Side-chain swaps in a nanobody against a dTTP/UTP pyrophosphatase

The target is the dTTP/UTP pyrophosphatase from Deferribacterales.

Target sequence: MIQKIILASGSPRRRELMTRIGLNFQYVTSDIKEDLTDDPDFGHQAMRLAAMKAYNVANIYDEAYIIGADTIVVLDGVIYGKPTDAADAKNTLRALSGKQHKVITGVALVNKREGLCERFYESTDVYFRKYGDDFIDWYIETEEPFDKAGSYAIQGKGCLLVEKIEGDYDNVVGLPVSRLFQHLIKSGIRPGGLHEF

Starting nanobody, numbered sequentially along the chain: EVQLVESGGGLVKPGGSLRLSCAASGFNSRYWTLAWFRQAPGKEREFVSAIGADGSTLYADSVKGRFTISRDNAKNSLYLQMNSLRAEDTAVYYCARVIGLTIVLRRELTKYWGQGTLVTVSS

The two are predicted to dock like this:
């Protein structure tokens, strides 16, 4: 029986990560208005948003395995989302300069017909170099920050902001596929040709 | 490859109206603050008006109530409706892209300017 996998995300970065691990999948953009709560456990918040995205798609595709994901950037208890404009991106990059922040991705794996709902989160510590406004202005000119949580992409020119990380790199990109793979194996989902793990 | 091209300038009598346009290319204007500046002969370039990415506007006191700034992000364009024109409004008008509406706006001005369009209000 061929297992249908749907990524409930339009993110090109998440699609690339799914492709690299050898999974055949479809993707569907999940346009849910995401409201944060007062819950100080940011892992729980990321998982809740990931689950909302997954269930929105699973309500339509109830026989498929749906993967939802949500990535947040946290410094000193403040969540930094996608910037609204260039000024917001500059303020975010100033705040992150020379500091250690966390990147947290919540993941939900849902199959309504099988009664499956697994959730987890991954957290990576990211250490930024100390940089000034001239570098920030240069980076904003690339327009890379404008669709990224925290106003940067470690996969792109934003790598120049990063001194080091502690944790899963793909989690910072947007999907912790190594850990996600473990959950998929437990649910009987395997890349073609892989018979045991 | 950022380009800003102004148009719509010309000769107008005092009390008249003109509408300036600025066609932008080479960037996604929706993320940026866009602004109008002007330079009269023998004077420094001065701020006229700006419109932020969120649609918020700022006007110099000398034009408030007479000029209206607007933008059309789908057309990557900026506009300035100038009403009740006065002789002192005579200048070359420039379109600019800036990071944001801040107290240090002049010091944060990018090098991205158009070539300007001349507005002459005859005495």
């Amino acid at each position: 029986m061929i297992q249908k996998i749907i990524l409930a995300s339009g993110s090109p970065r998440r699609r690339e990560l799914m492709t690299r691990i050898g999974l055949n999948f479809q993707y569907v953009t999940s346009d849910i208005k995401e409201d944060l709560t007062d819950d100080p456990d940011f892992g729980h918040q990321a998982m809740r948003l990931a689950a909302m995205k997954a269930y929105n798609v699973a309500n339509i595709y109830d026989e498929a395995y749906i993967i939802g994901a949500d990535t947040i950037v946290v410094l000193d208890g403040v969540i930094y989302g996608k910037p609204t404009d260039a000024a917001d991106a500059k303020n975010t990059l100033r705040a992150l300069s020379g500091k250690q922040h966390k990147v947290i991705t919540g993941v939900a794996l849902v199959n309504k017909r099988e009664g499956l709902c697994e959730r987890f989160y991954e957290s990576t510590d990211v250490y930024f170099r100390k940089y000034g406004d001239d570098f920030i202005d240069w980076y904003i000119e690339t327009e890379e920050p404008f669709d990224k949580a925290g106003s940067y992409a470690i996969q792109g020119k934003g790598c120049l902001l990063v001194e080091k990380i502690e944790g899963d790199y793909d989690n910072v990109v947007g999907l912790p596929v190594s850990r996600l793979f473990q959950h998929l194996i437990k649910s009987g989902i395997r890349p073609g040709g892989l018979h045991e793990f | 490859e950022v380009q800003l091209v102004e148009s719509g300038g010309g000769l107008v009598k005092p009390g008249g109206s003109l509408r300036l346009s600025c066609a932008a290319s080479g960037f996604n204007s929706r993320y940026w603050t866009l602004a109008w500046f002007r330079q009269a002969p023998g004077k420094e370039r001065e701020f006229v008006s700006a419109i932020g990415a969120d649609g918020s506007t700022l006007y110099a006191d000398s034009v408030k109530g007479r000029f209206t700034i607007s933008r059309d992000n789908a057309k990557n364009s900026l506009y300035l409706q100038m009403n009740s024109l006065r002789a002192e409004d005579t200048a070359v008008y420039y379109c600019a892209r800036v990071i944001g509406l801040t107290i240090v706006l002049r010091r944060e001005l990018t090098k991205y300017w158009g070539q300007g369009t001349l507005v002459t209000v005859s005495s």

Nothing here is measured experimentally; all structures and binding effects are computational predictions.

The first mutant is W32Y. In the starting design, our template, Trp32 of the binder's CDR1 loop lies against the target's Ala86, Ile140, Glu141 and Phe146. With W32Y, this binder is predicted to grip the target far worse. No reliable bound arrangement emerges, so there are no new contacts to read. Tyrosine is still aromatic, but its single ring probably cannot cover the surface that tryptophan's fused rings span. Trp32 stays.

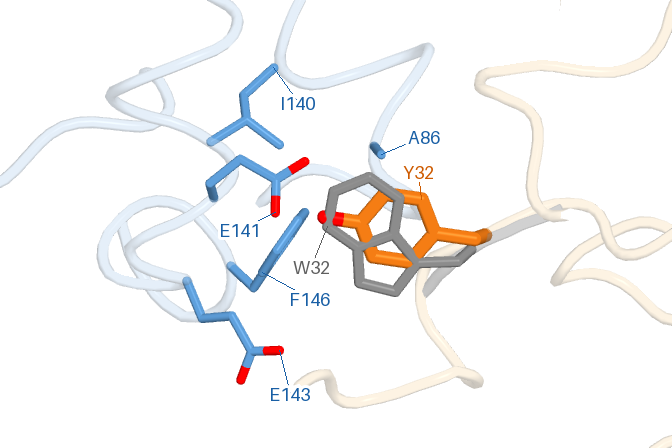
W32Y, with the old side chain in gray, the new one in orange, and target residues Ala86, Ile140, Glu141, Glu143 and Phe146 in blue. These views use one predicted model apiece and draw its polar contacts as dashes; the text counts only contacts that most of the models share.

Y31I changes the neighboring binder residue. Tyr31 rests against the target's Asp85 and Phe146, and its backbone hydrogen-bonds to the backbone of target Ala86. The predicted binding verdict for Y31I: greatly worsened. The mutant cannot be placed on the target with confidence. A backbone bond needs no particular side chain in principle, so the likely trouble is the loss of the flat ring, or a branched isoleucine disturbing the loop.

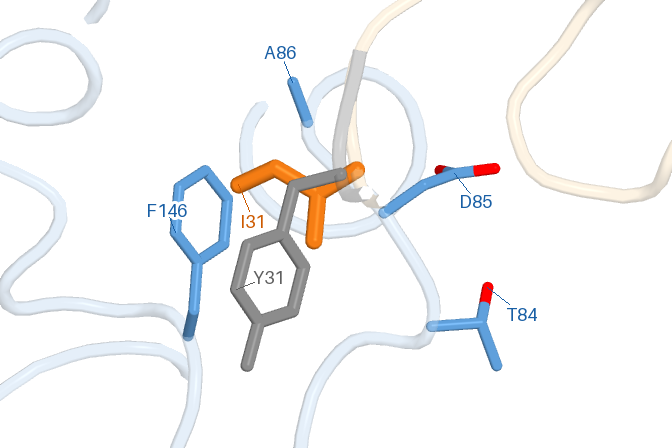
Y31I laid onto the template's pose, beside target Thr84, Asp85, Ala86 and Phe146.

G100S adds a small side chain in the binder's CDR3, where Gly100 only grazes the target's Ala87. In summary, G100S is a large predicted improvement. Ser100 now sits against Ala87, and other binder contacts shift: Trp32 reaches target Glu143, Arg97 forms a salt bridge with that same glutamate, and Ile99 meets target Ile140. The backbone hydrogen bond from binder Asn28 to Glu143 is lost. Serine may fill a small gap and, being less flexible than glycine, steady the loop. This mutant becomes the template.

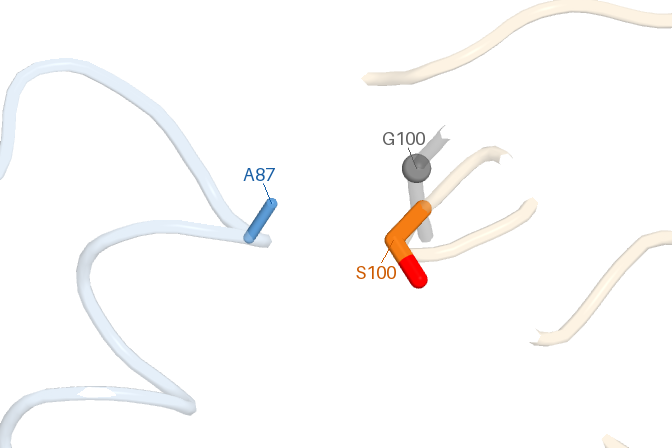
G100S beside target Ala87.

W32Y is now made on the template carrying Ser100, where Trp32 touches the target's Ala86, Ile140, Glu141, Glu143 and Phe146. With this swap, the binder is expected to hold the target far less well. It has no trustworthy modelled position, which suggests that the gain in CDR3 cannot make up for a smaller ring in CDR1.

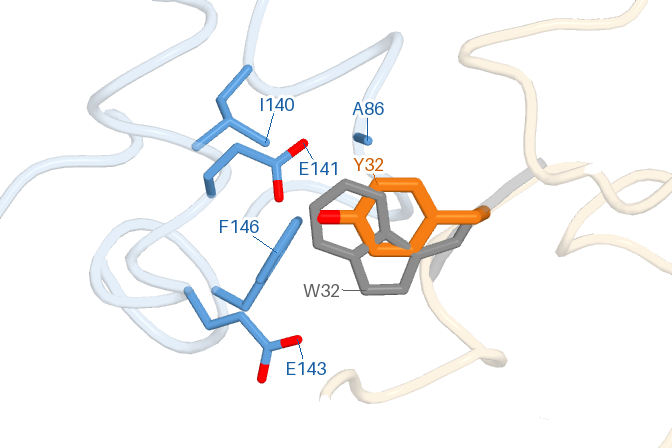
W32Y among target Ala86, Ile140, Glu141, Glu143 and Phe146.

W32M offers the same target patch a flexible, hydrophobic side chain in place of the tryptophan. The computed verdict on binding: much worsened. No convincing complex results. Methionine can adapt to many nonpolar pockets, so the inference is that this surface needs a broad, rigid shape as well as a greasy one. The template keeps Trp32.

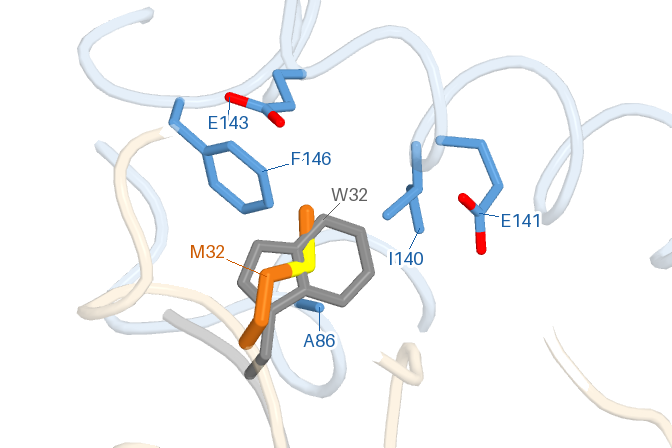
W32M among target Ala86, Ile140, Glu141, Glu143 and Phe146.

Y112L alters the end of the binder's CDR3, where Tyr112 makes only glancing contact with the target's Glu141 in the current template. Y112L comes out as a neutral change in predicted binding. Leu112 has no consistent contact with the target, so the tyrosine ring probably contributes little here. The swap is not carried forward.

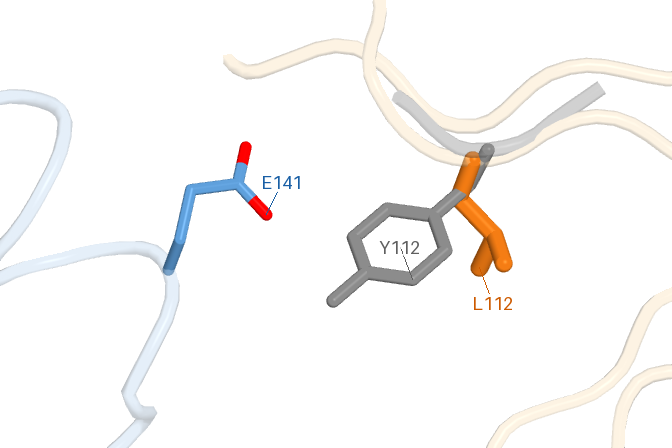
Y112L near target Glu141.

G26L puts a leucine in the binder's CDR1, where Gly26 just brushes the target's Glu143. With G26L, the predicted grip is far weaker. The mutant has no dependable placement, and so faint an original contact does not explain the loss. Glycine permits backbone angles that other residues resist, and the loop may need that freedom to present Tyr31 and Trp32. Gly26 stays.

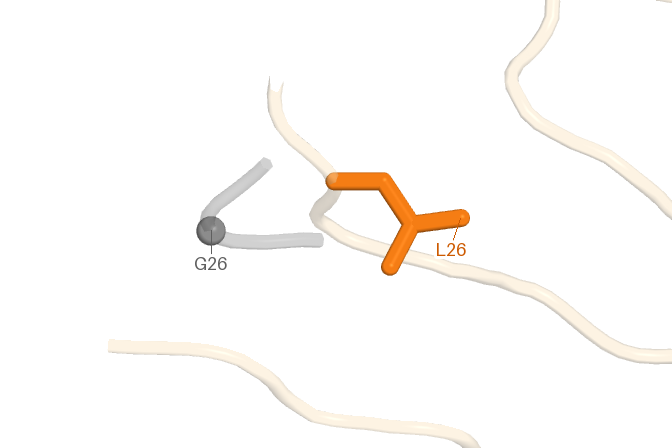
G26L laid onto the template's pose, with no target residue near enough to draw.

I103T replaces a CDR3 isoleucine that lightly touches the target's Lys90. The predicted binding verdict for I103T: improved. Thr103 touches Lys90 just as lightly, so the contacts do not account for the gain. Threonine keeps isoleucine's branching near the backbone but is smaller and more polar, which may suit the edge of an interface beside a charged residue. The template now carries G100S+I103T.

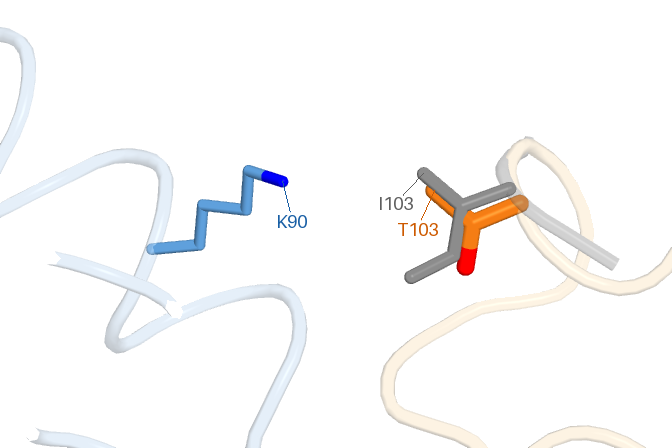
I103T beside target Lys90.

I99L moves the branch point of a CDR3 side chain. In this template, Ile99 nestles against the target's Ala86, Asp137 and Ile140, all in helices. In summary, I99L is predicted to be neutral. Leu99 lies against target Ala86 and Ala87, and binder Asn28 regains its backbone hydrogen bond to target Glu143. Meanwhile binder Trp32 loses contact with target Glu141 and Phe146, and binder Arg97 loses its salt bridge to Glu143. The gains and losses appear to balance, and the template keeps Ile99.

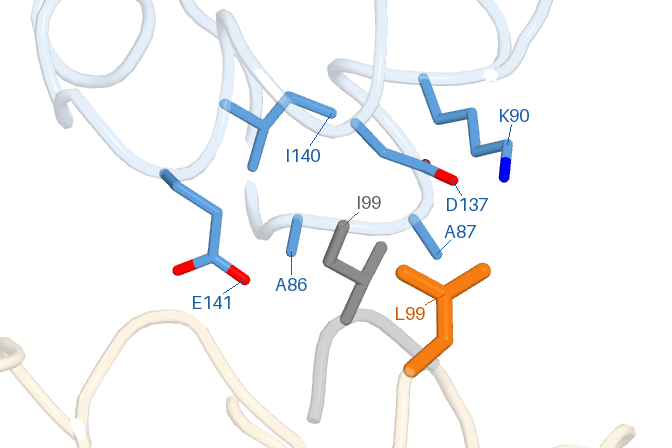
I99L with target Ala86, Ala87, Lys90, Asp137, Ile140 and Glu141.

T103W puts the largest side chain where the binder's Thr103 skims the target's Lys90. With T103W, the modelled binder grips far worse. Trp103 finds no lasting partner on the target, and both the salt bridge from binder Arg97 to target Glu143 and the contact of binder Ile99 with target Ile140 disappear. The added bulk probably shifts CDR3 while offering nothing in return.

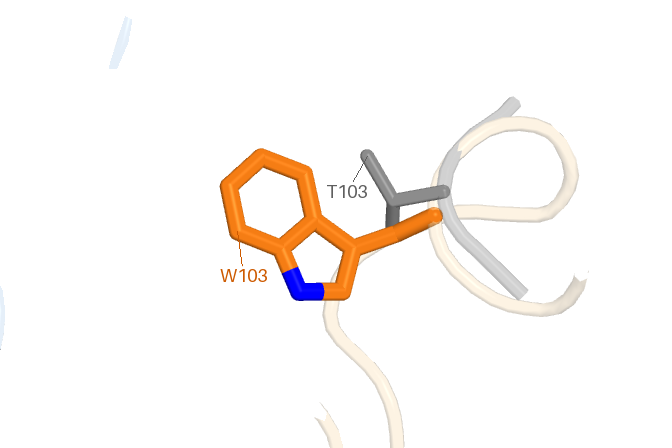
T103W, with the template laid onto the mutant's pose and no target residue near enough to draw.

T103Y replaces the same threonine, at the fringe of target Lys90, with a ring bearing a hydroxyl. The computed binding verdict: sharply worsened. Tyr103 does lie against Lys90 and hydrogen-bond to it, and binder Tyr112 settles against target Glu141. However, binder Arg97 again loses its salt bridge to target Glu143. That loss also occurs in the neutral I99L, so it is unlikely to be the whole cause; a large ring here may strain the loop. Added contacts need not mean better predicted binding, and Thr103 stays.

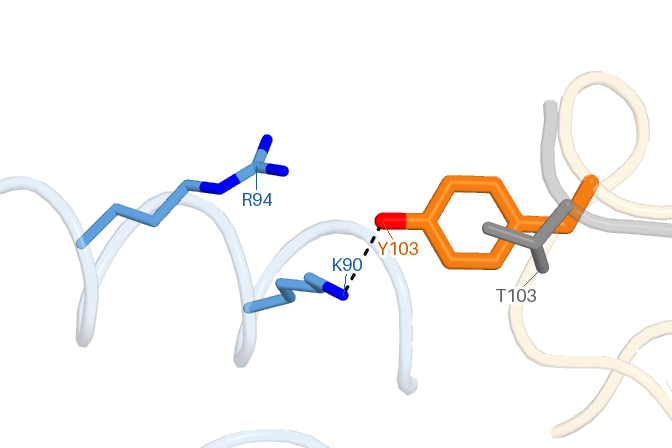
T103Y beside target Lys90 and Arg94.

W32Y is next made on the G100S+I103T template, whose Trp32 still spans the target's Ala86, Ile140, Glu141, Glu143 and Phe146. The swap amounts to a large predicted setback. This time there is a modelled complex to inspect, and Tyr32 keeps only the contact with Ala86. Binder Asn28 recovers its backbone bond to Glu143, but the binder's Tyr31, Arg97 and Ile99 lose their links to target Asp85, Glu143 and Ala86, respectively. Tryptophan seems both to cover its own patch and to keep its neighbors seated.

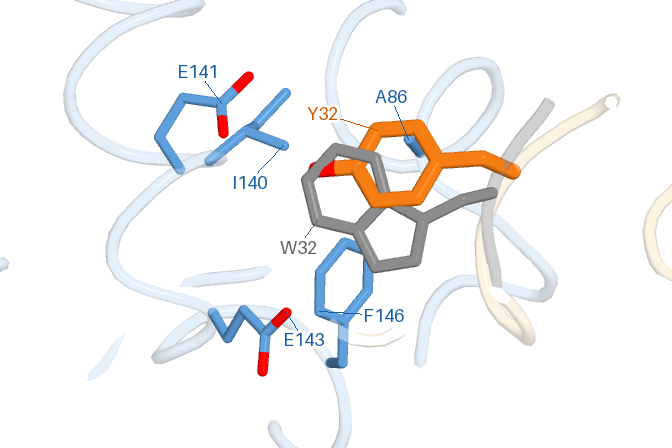
W32Y with target Ala86, Ile140, Glu141, Glu143 and Phe146.

W32N presents a short, polar amide to that same patch in place of the tryptophan. With W32N, the binder is expected to grip far worse. No credible bound structure emerges. Asparagine probably lacks both the reach and the nonpolar surface to cover the target's Ile140 and Phe146.

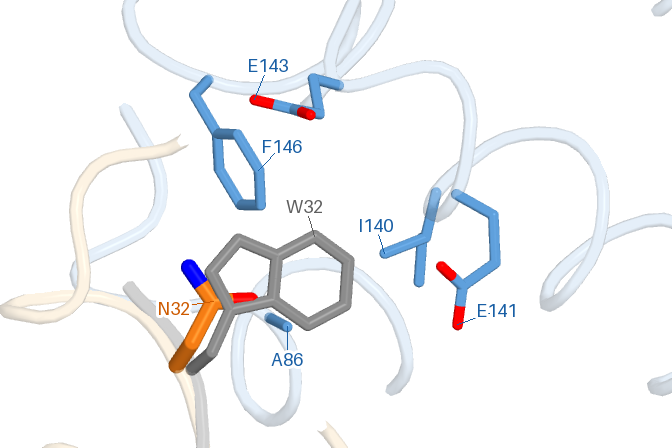
W32N laid onto the template's pose, among target Ala86, Ile140, Glu141, Glu143 and Phe146.

W32R brings a positive charge to the position, where the tryptophan's partners include the target's acidic Glu141 and Glu143. The predicted verdict for W32R: greatly worsened. The binder's placement is again uncertain. Arginine could in principle pair with either glutamate, but charge apparently cannot replace the fit of a broad ring system. The template is unchanged.

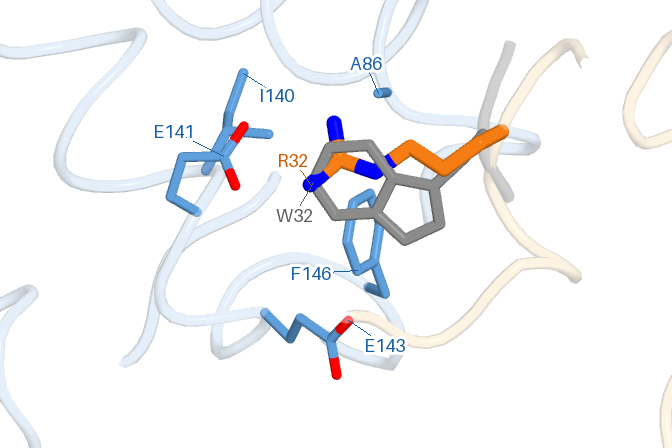
W32R among target Ala86, Ile140, Glu141, Glu143 and Phe146.

Y31F removes just the hydroxyl from the binder's Tyr31, which leans on the target's Asp85 and Phe146 and shares a backbone hydrogen bond with target Ala86. In summary, Y31F is a neutral change in the predictions. Phe31 keeps all of these contacts and also touches target Thr84. Read alongside Y31I, this suggests that the ring matters and the hydroxyl is dispensable. The template retains Tyr31.

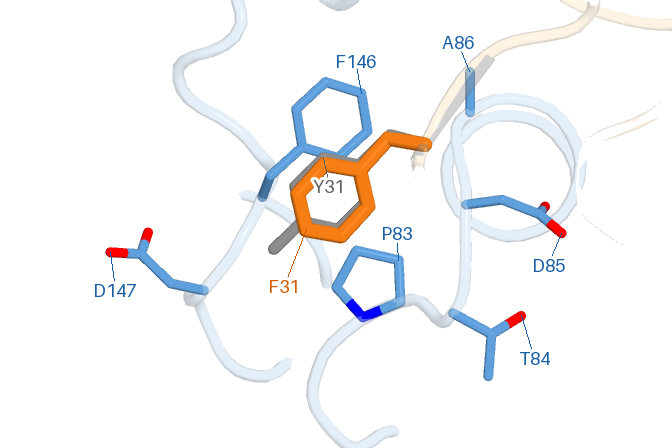
Y31F with target Pro83, Thr84, Asp85, Ala86, Phe146 and Asp147.

A53R changes the binder's CDR2, where the methyl group of Ala53 sits against the target's Asp85. With A53R, the computed grip is far weaker. The mutant cannot be positioned reliably, so there is no evidence of a salt bridge to the aspartate. A space that suits alanine may simply be too tight for arginine, however favorable the charge. Ala53 stays.

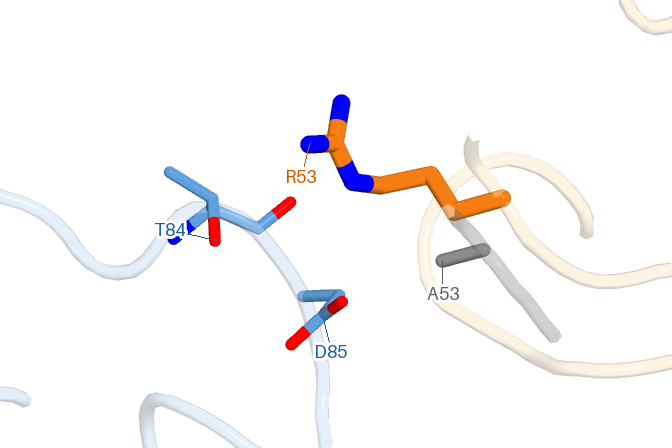
A53R beside target Thr84 and Asp85.

I99M puts an unbranched chain where the binder's Ile99 meets the target's Ala86, Asp137 and Ile140. The predicted binding verdict for I99M: steady. Met99 lies along target Ala86, Ala87 and Lys90. Binder Asn28 regains its backbone bond to target Glu143, while binder Trp32 loses target Glu141 and binder Arg97 loses its bridge to Glu143. As with leucine, a similar-sized hydrophobic residue seems able to trade one set of contacts for another. The swap is not kept.

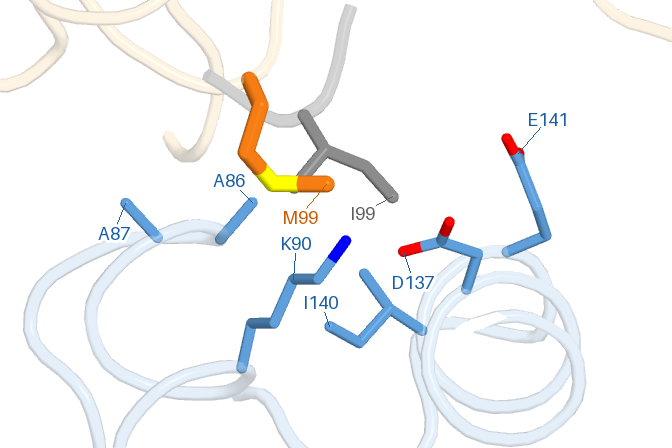
I99M with target Ala86, Ala87, Lys90, Asp137, Ile140 and Glu141.

The best design of the series carries G100S+I103T. It ranks far above the starting design in predicted binding, and its interface is modelled with moderate confidence.

Its sequence: EVQLVESGGGLVKPGGSLRLSCAASGFNSRYWTLAWFRQAPGKEREFVSAIGADGSTLYADSVKGRFTISRDNAKNSLYLQMNSLRAEDTAVYYCARVISLTTVLRRELTKYWGQGTLVTVSS

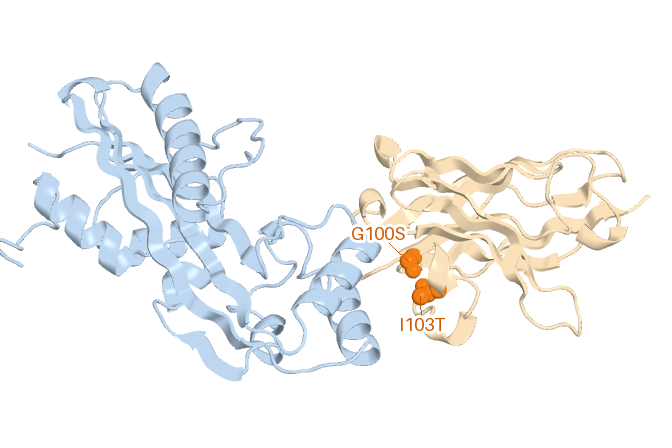
The whole final complex, with the target in pale blue, the binder in pale orange, and the side chains changed by G100S+I103T as orange spheres.

Against this target, the predictions favor a binder anchored by aromatic residues in CDR1. Position 32 needs tryptophan, spread across the target's Ala86, Ile140, Glu141, Glu143 and Phe146; tyrosine, methionine, asparagine and arginine all fall far short. Position 31 takes tyrosine or phenylalanine against target Asp85 and Phe146, with its backbone bonded to Ala86.

In CDR3, the favored design has serine at 100 against target Ala87, a small threonine at 103 near target Lys90, and a medium-sized hydrophobic residue at 99, where isoleucine, leucine and methionine fare alike. Binder Arg97 pairs with target Glu141 and Glu143, though no swap tests it directly, and position 112 accepts leucine as readily as tyrosine. The predictions argue against losing the ring at binder position 31 and against adding bulk where the binder is small: leucine at 26, arginine at 53, or a large aromatic at 103, even one that gains a hydrogen bond.